# Nanobody substitutions against UPF0225 protein SAV_6631

The target was UPF0225 protein SAV_6631: MSKSRRTRSTSRPTSRPQPASCPCGLPEVYEACCGRFHSGAADAPTAALLMRSRYCAFVRRDEAYLLRTWHPRTRPAEVDFDPRMRWTGLEILGTTEGSAFHSAGTVTFRASYRGGALQERSRFERIGGAWVYVDGEFFE

The starting nanobody, numbered sequentially along its chain, was: QLQLVESGGGLVQAGGSMRLSCAASRNIRTQTMGWHRQAPGKQRELVAKISSRGTYYADSVKGRFTISRDNTKNTVYLQMNSLKVEDTAVYYCAALESGLWHLYWGQGTQVTVSS

Modelled complex:
């Protein structure tokens, strides 16, 4: 009897899957990272962490989180997620202010997706002690 | 929602010029706007884009094509000069809106360059 051959035939157990780190790029698993902010267990303490949590909300298509962390003056009526978008990474390029001791700040980042990337400088403000997204500017 | 409508395509002789327009349904001042094209049997490729930081052109069109925008009319233009048969494609307007991170596309306009 001839054997039908596929490229790889492994019957050995593979190592147990490792929990994926948070899509935001920090080393913790989602539940211990951006998931804390998404669930409402905590507020993001800095503009950079808010930005990371909003990136994760785009990955997870969490409209409610995006809207509630959006400055009321600039908030859209809805988030129209791009069904073809596949996010593949986030890199923080720089910040101005945005610490726990500031009331405003910016975060400049590169968000990668299948077939491209975007770079944005995003403005954030604190309202009632919570960081919110105001608006941003793409750049190359 | 952002809607994009292209116009200005058609038939043109090699060496000729053509201007494409892309009308947006709302303000595009803060958007990254671009033109892509897809030739028969090929993948869609970026041709030119414009943002607050400047412009970008693919090597195949650099020096021949110019992207511009008129924010008072919410319109982006692609001026195409010295057209070649290889420029034959469907041209699509695209926009990437900050904060929403959605890549919007128009329906496309056919450009056919005859020899």
């Amino acid at each position: 009897m001839s054997k039908s051959r596929r490229t790889r035939s492994t019957s050995r157990p593979t190592s147990r899957p490792q929990p994926a780190s948070c899509p935001c790029g920090l080393p913790e698993v989602y539940e211990a990272c951006c998931g804390r902010f998404h669930s409402g267990a905590a507020d993001a303490p800095t503009a950079a962490l808010l930005m990371r949590s909003r990136y994760c909300a785009f990955v997870r298509r969490d409209e409610a989180y995006l809207l509630r962390t959006w400055h009321p003056r600039t908030r859209p009526a809805e988030v129209d997620f791009d069904p073809r978008m596949r996010w593949t990474g986030l890199e923080i390029l720089g910040t101005t202010e945005g610490s726990a001791f500031h009331s405003a700040g910016t975060v400049t980042f590169r968000a990668s997706y299948r077939g491209g990337a975007l770079q944005e400088r995003s403005r954030f403000e604190r309202i009632g002690g919570a960081w919110v997204y105001v608006d941003g500017e793409f750049f190359e | 929602q952002l809607q994009l409508v292209e116009s200005g395509g058609g038939l043109v002789q090699a060496g000729g010029s053509m201007r494409l327009s892309c009308a947006a349904s709302r303000n595009i001042r803060t958007q990254t706007m671009g033109w892509h094209r897809q030739a028969p049997g090929k993948q869609r490729e970026l041709v030119a884009k414009i943002s607050s930081r400047g412009t970008y052109y693919a090597d195949s069109v650099k020096g021949r094509f110019t992207i511009s925008r008129d924010n008072t009319k919410n319109t982006v233009y692609l001026q195409m000069n010295s057209l070649k048969v290889e420029d034959t494609a469907v041209y699509y307007c695209a926009a990437l809106e900050s904060g929403l991170w959605h890549l919007y596309w128009g329906q496309g306009t056919q450009v056919t360059v005859s020899s």

Nothing was measured in the laboratory; all structures and effects on binding were computed.

## Round 1: Leu96 to Pro

In the binder's CDR3, Leu96 lay against target Leu118 and Phe138. Proline was predicted to make the binder less potent than the starting design, the first reference. No reliable pose emerged. Proline probably reduced the nonpolar contact or distorted the backbone.

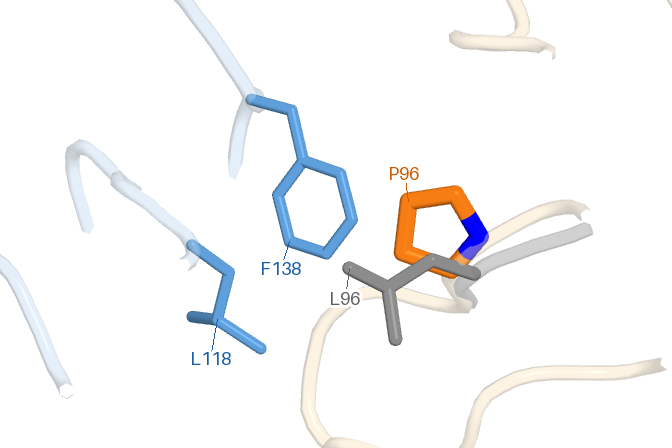
Leu96 to Pro, with the old side chain gray, the new one orange, and target Leu118 and Phe138 blue. Here and below, any dashes link polar atoms that lie close in one sampled model; the text goes by what most predictions agree on, which may be fewer bonds.

## Round 2: Gly99 to Tyr

The backbone of CDR3 Gly99 hydrogen-bonded to target Glu120 and Tyr133. With tyrosine engineered in, the target was expected to find the binder a looser partner. The complex could not be modelled with confidence, perhaps because so close an approach left no room for a ring.

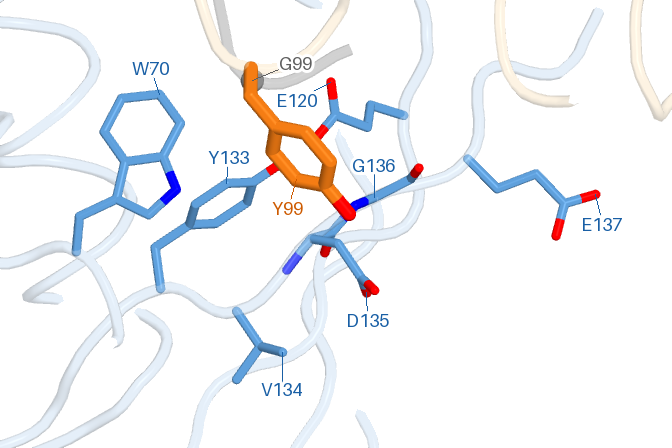
Gly99 to Tyr, laid onto the reference pose near target Trp70, Glu120 and Tyr133.

## Round 3: Lys49 to Asn

Lys49 of CDR2 formed a salt bridge with target Glu140. When the binder carried asparagine, its predicted affinity fell. Its placement became uncertain, plausibly because a short, neutral amide could not replace the charge pair.

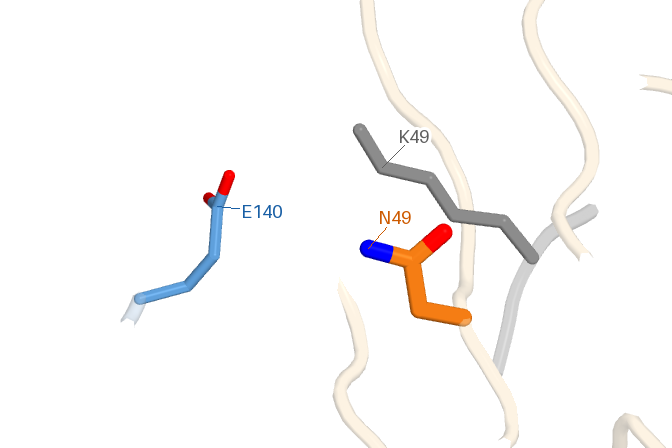
Lys49 to Asn beside target Glu140.

## Round 4: Leu100 to Val

Leu100 of CDR3 touched target loop residues Trp70, Pro76 and Val79. Valine left the binder about as potent as the reference in the prediction and was not kept. It touched only Trp70, suggesting that leucine's longer reach added little.

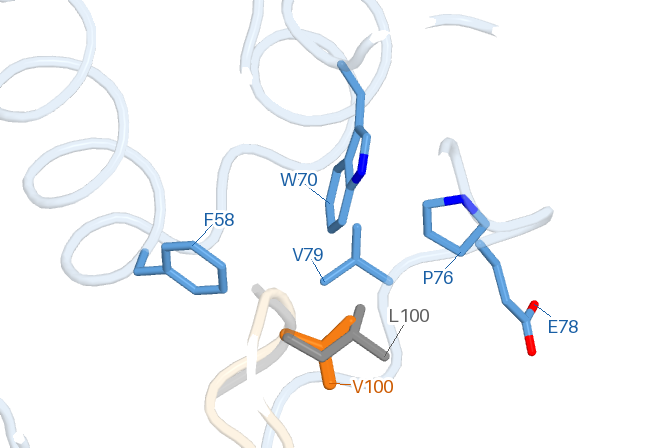
Leu100 to Val near target Trp70, Pro76 and Val79.

## Round 5: Trp101 to Met

Trp101 of CDR3 nestled among target Tyr55, Phe58, Trp87, Phe109 and Leu118 and hydrogen-bonded to Glu120. Methionine gave the target a looser predicted partner. No dependable pose was found. Although nonpolar, methionine lacked the broad ring and NH donor that apparently suited this aromatic pocket.

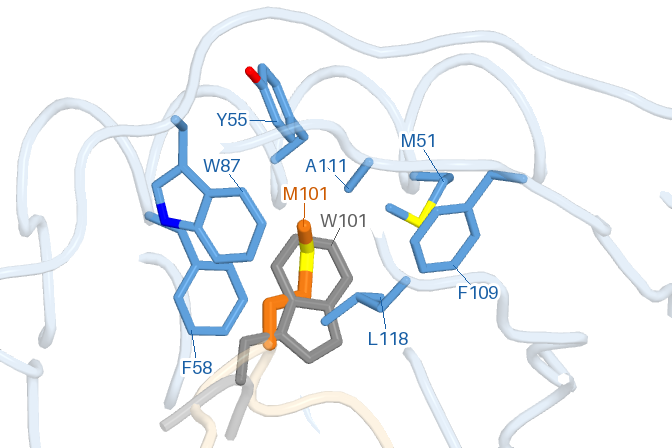
Trp101 to Met among target Tyr55, Phe58, Trp87, Phe109 and Leu118.

## Round 6: Leu96 to Asp

Binder Leu96 still rested on target Leu118 and Phe138. With aspartate there, computed affinity dropped. The binding geometry was unresolved, but burying a charge was probably costly. Like proline, aspartate removed a side chain that seemed to fit this nonpolar patch.

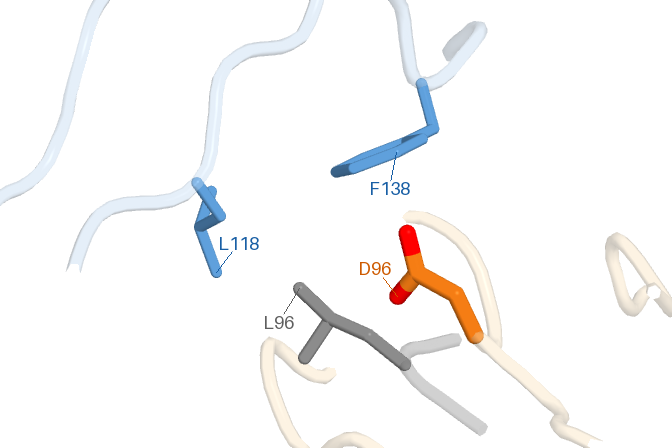
Leu96 to Asp beside target Leu118 and Phe138.

## Round 7: Ser98 to Ile

Ser98 of CDR3 hydrogen-bonded to the backbone of target Gly136 and touched Phe138. Isoleucine was predicted to render the binder more potent, and this variant became the reference. It lay across target Glu120, Gly136, Glu137 and Phe138, and this wider packing on the strands likely outweighed the lost bond.

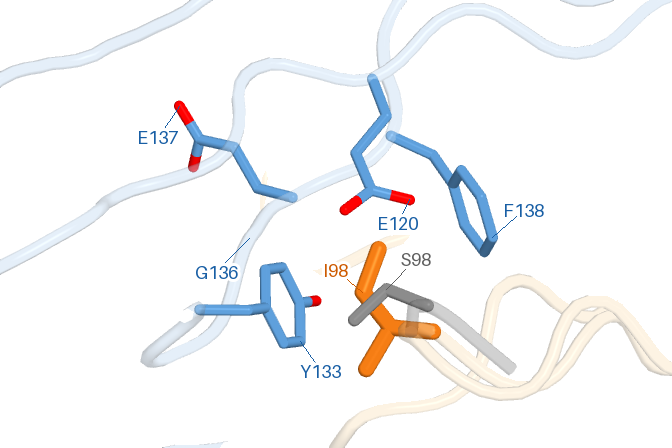
Ser98 to Ile with target Glu120, Gly136, Glu137 and Phe138.

## Round 8: Arg53 to Thr

In the new reference, CDR2 Arg53 lay against target Glu137 in a salt bridge, close to the positive charge of target Arg121. With threonine built in, the target was expected to find a far tighter partner, and the substitution was carried forward.

Thr53 touched target Glu137 and Phe139 and hydrogen-bonded to the Phe138 backbone, while binder Ser52 gained a bond to Glu137. Relief of repulsion and a closer fit probably outweighed the salt bridge.

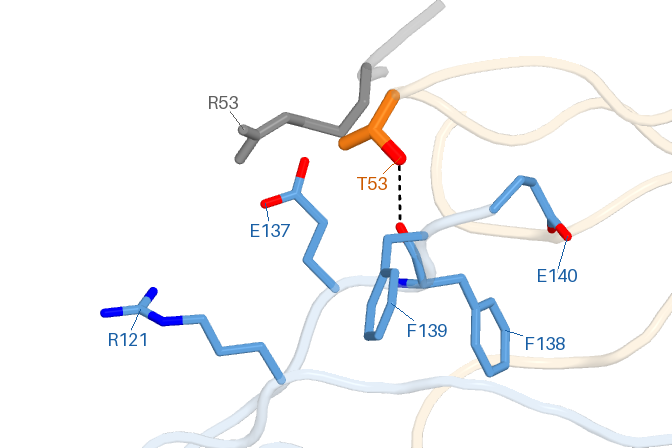
Arg53 to Thr near target Arg121, Glu137, Phe138 and Phe139.

## Round 9: His102 to Arg

His102 of CDR3 touched target Asp80 and Asp82 and hydrogen-bonded to the Asp80 backbone. When the binder carried arginine, predicted affinity held roughly steady, so histidine stayed. Arginine added a salt bridge to Asp80 and a bond to the target's Phe81 backbone, and binder Ser51 reached target Glu140. The cost of ordering and desolvating arginine may have offset these gains.

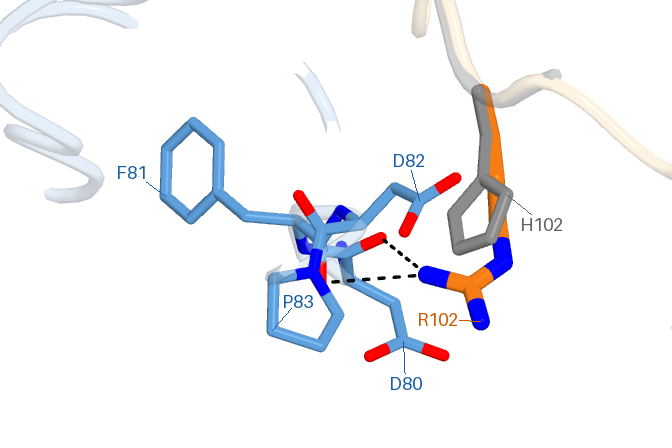
His102 to Arg beside target Asp80, Phe81 and Asp82.

## Round 10: Lys49 to Ala

Binder Lys49 lay against target Glu140 and paired with its charge. Alanine was predicted to make the binder far less potent than the reference. No convincing pose remained. Both neutral replacements had now fared worse, suggesting that the salt bridge was an anchor.

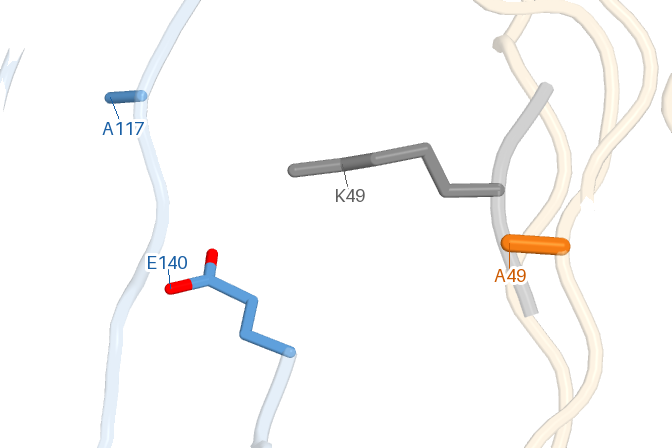
Lys49 to Ala near target Ala117 and Glu140.

## Round 11: Trp101 to Gln

Binder Trp101 still occupied the aromatic pocket and bonded to target Glu120. With glutamine introduced, the target was expected to find a far looser partner. The model could not place the binder reliably. Glutamine could donate hydrogen bonds and methionine offered nonpolar surface, but apparently neither could stand in for the indole ring.

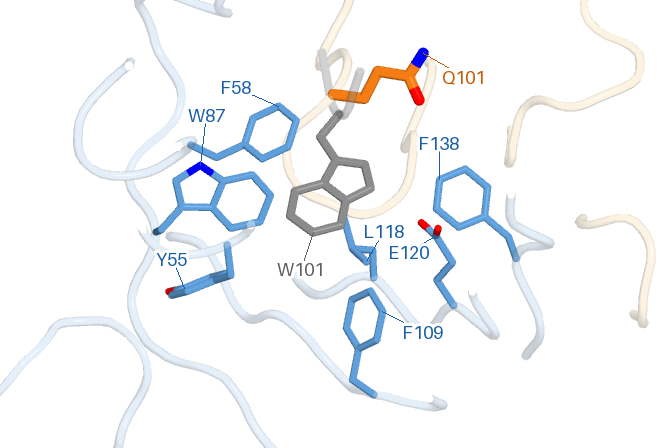
Trp101 to Gln, laid onto the reference pose among target Phe58, Trp87, Phe109 and Glu120.

## Round 12: Leu100 to Val

Binder Leu100, now accompanied by Ile98 and Thr53, still touched target Trp70, Pro76 and Val79. With valine, predicted affinity rose, and the variant became the reference.

Val100 contacted Trp70 and Val79. Binder Ser51 and Trp101 gained contact with target Glu140 and Phe138, respectively, while binder His102 lost its packing against Asp80. These shifts did not clearly explain the gain, but the contrast with round 4 suggested that valine's effect depended on the surrounding sequence.

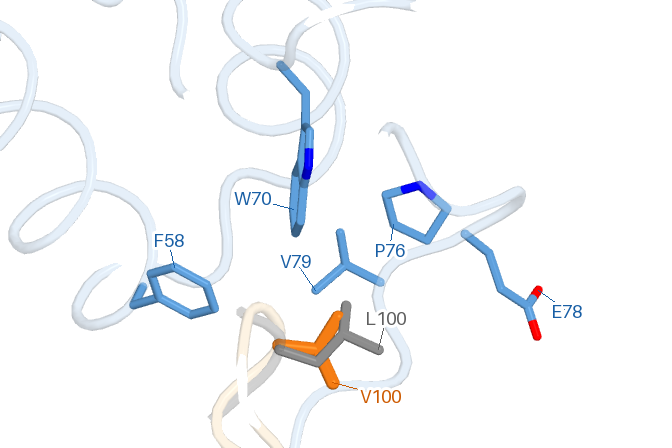
Leu100 to Val with target Trp70, Pro76 and Val79.

## Round 13: Ser51 to His

Ser51 of CDR2 sat against target Phe138 and Glu140. Histidine rendered the binder less potent in the prediction. It hydrogen-bonded to Glu140, but binder Lys49 lost a bond to the target's Ala117 backbone, Ser52 its bond to Glu137, and Thr53 its contact with Phe139. The ring probably displaced its neighbours.

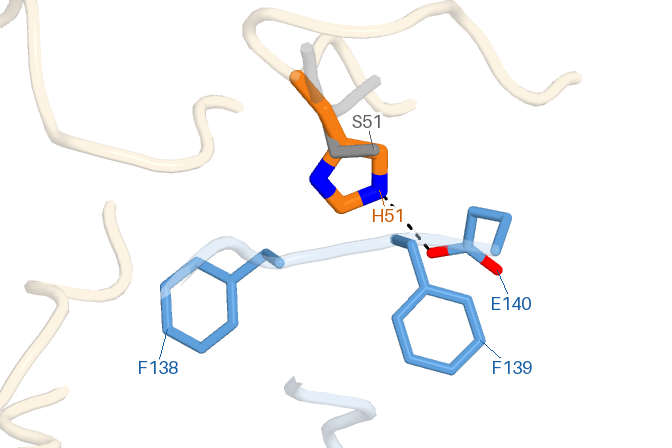
Ser51 to His beside target Phe138, Phe139 and Glu140.

## Round 14: Thr53 to Gly

Binder Thr53 touched target Glu137 and Phe139 and bonded to the Phe138 backbone. Glycine gave the target an essentially unchanged partner, as modelled, and threonine was retained. Gly53 bonded to Phe138 backbone to backbone, while binder Ser51 gained a bond to Glu140 and Ser52 packed against Glu137. The benefit in round 8 thus probably owed more to removing arginine than to threonine's side chain.

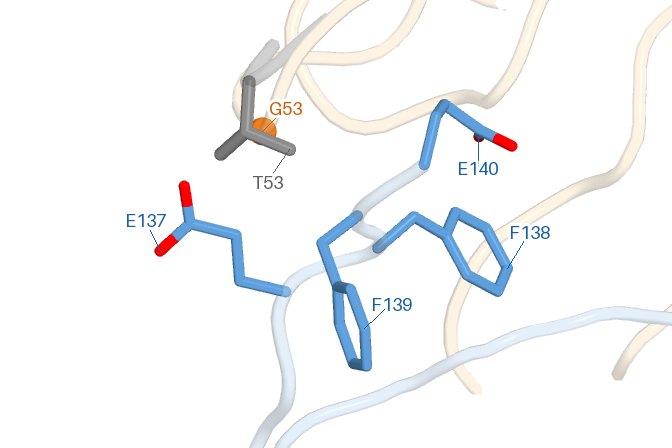
Thr53 to Gly near target Glu137, Phe138 and Phe139.

## Round 15: Ser51 to Phe

Binder Ser51 again started beside target Phe138 and Glu140. When the binder carried phenylalanine, computed affinity fell. The ring touched both residues and Phe139, but binder Thr53 lost its Phe138 bond and Phe139 contact, and Lys49 its Ala117 bond. As with histidine, bulk seemed to disturb the fit of CDR2.

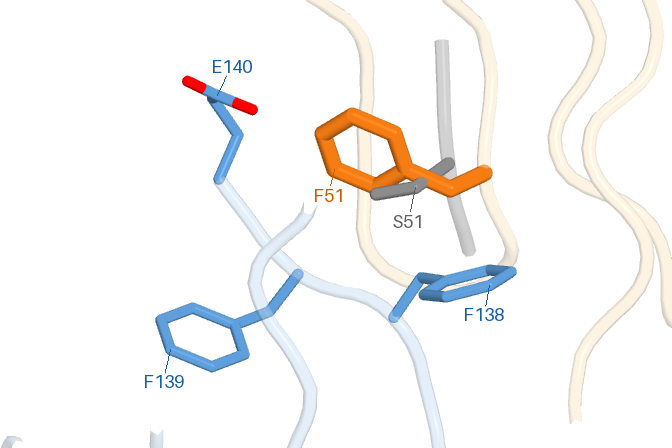
Ser51 to Phe beside target Phe138, Phe139 and Glu140.

## Round 16: Thr32 to Leu

Thr32 of CDR1 touched target Phe138. Leucine was predicted to make the binder more potent and was carried forward. It reached target Leu118 as well as Phe138. Better coverage of this nonpolar patch likely outweighed the contacts lost by binder Ser51 with Glu140 and by Trp101 with Tyr55.

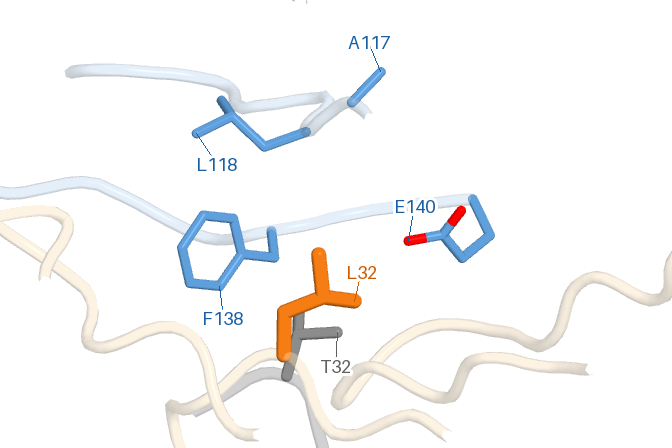
Thr32 to Leu near target Leu118 and Phe138.

## Round 17: Ile98 to Ser

Binder Ile98 spanned target Glu120, Gly136, Glu137 and Phe138. With serine restored, the target was expected to find a looser partner, so isoleucine stayed. Serine touched only Phe138, supporting the inference that broad packing mattered here.

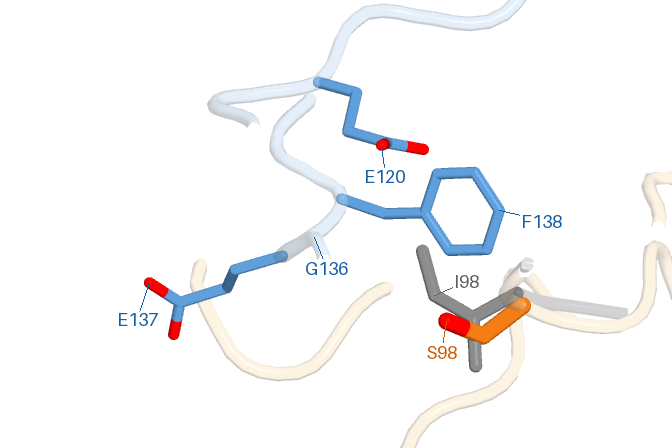
Ile98 to Ser with target Glu120, Gly136, Glu137 and Phe138.

## Round 18: Leu103 to Phe

Leu103 of CDR3 hydrogen-bonded through its backbone to target Asp82. With phenylalanine, predicted affinity held about level, and the reference stood. The bond persisted and the ring reached target Met85 and Tyr113. Binder His102 gained contacts with Asp80 and Asp82, while binder Val100 lost Val79, so gains and losses may have cancelled.

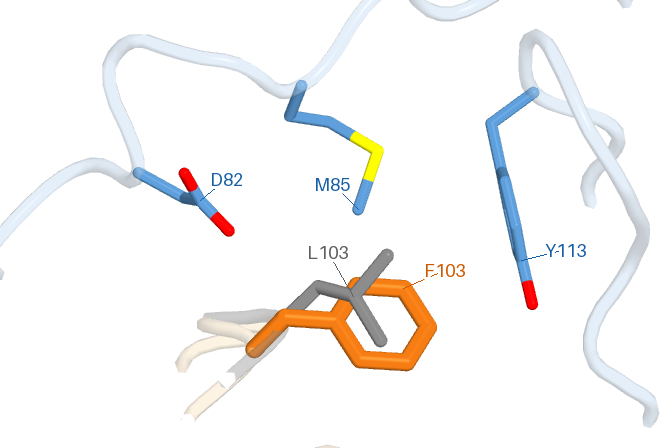
Leu103 to Phe near target Asp82, Met85 and Tyr113.

## The resulting design

The best design combined Thr32 to Leu, Arg53 to Thr, Ser98 to Ile and Leu100 to Val. Its predicted binding was far better than that of the start, and its interface was modelled with confidence.

Its sequence was: QLQLVESGGGLVQAGGSMRLSCAASRNIRTQLMGWHRQAPGKQRELVAKISSTGTYYADSVKGRFTISRDNTKNTVYLQMNSLKVEDTAVYYCAALEIGVWHLYWGQGTQVTVSS

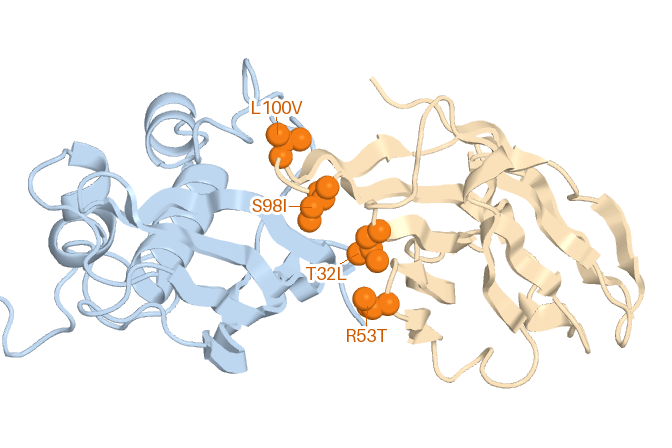
The final complex, with the target pale blue, the binder pale orange and the substituted side chains as orange spheres.

## What the target wanted from a binder

The predictions favored tryptophan at binder position 101 for the aromatic pocket and lysine at 49 to pair with target Glu140. They also favored nonpolar side chains around target Phe138: leucines at 32 and 96, both reaching Leu118, and isoleucine at 98. Valine at 100 helped only in the later sequence.

Small residues suited the rest of the CDR2 contact, with serine at 51 and threonine or glycine at 53. Positions 102 and 103 hydrogen-bonded to the target loop bearing Asp80 and Asp82, where extra contacts brought no predicted gain.

The predictions argued against rings at 51, tyrosine in place of Gly99, arginine at 53 near target Arg121, proline or aspartate at 96, a neutral residue at 49 and a smaller side chain at 101.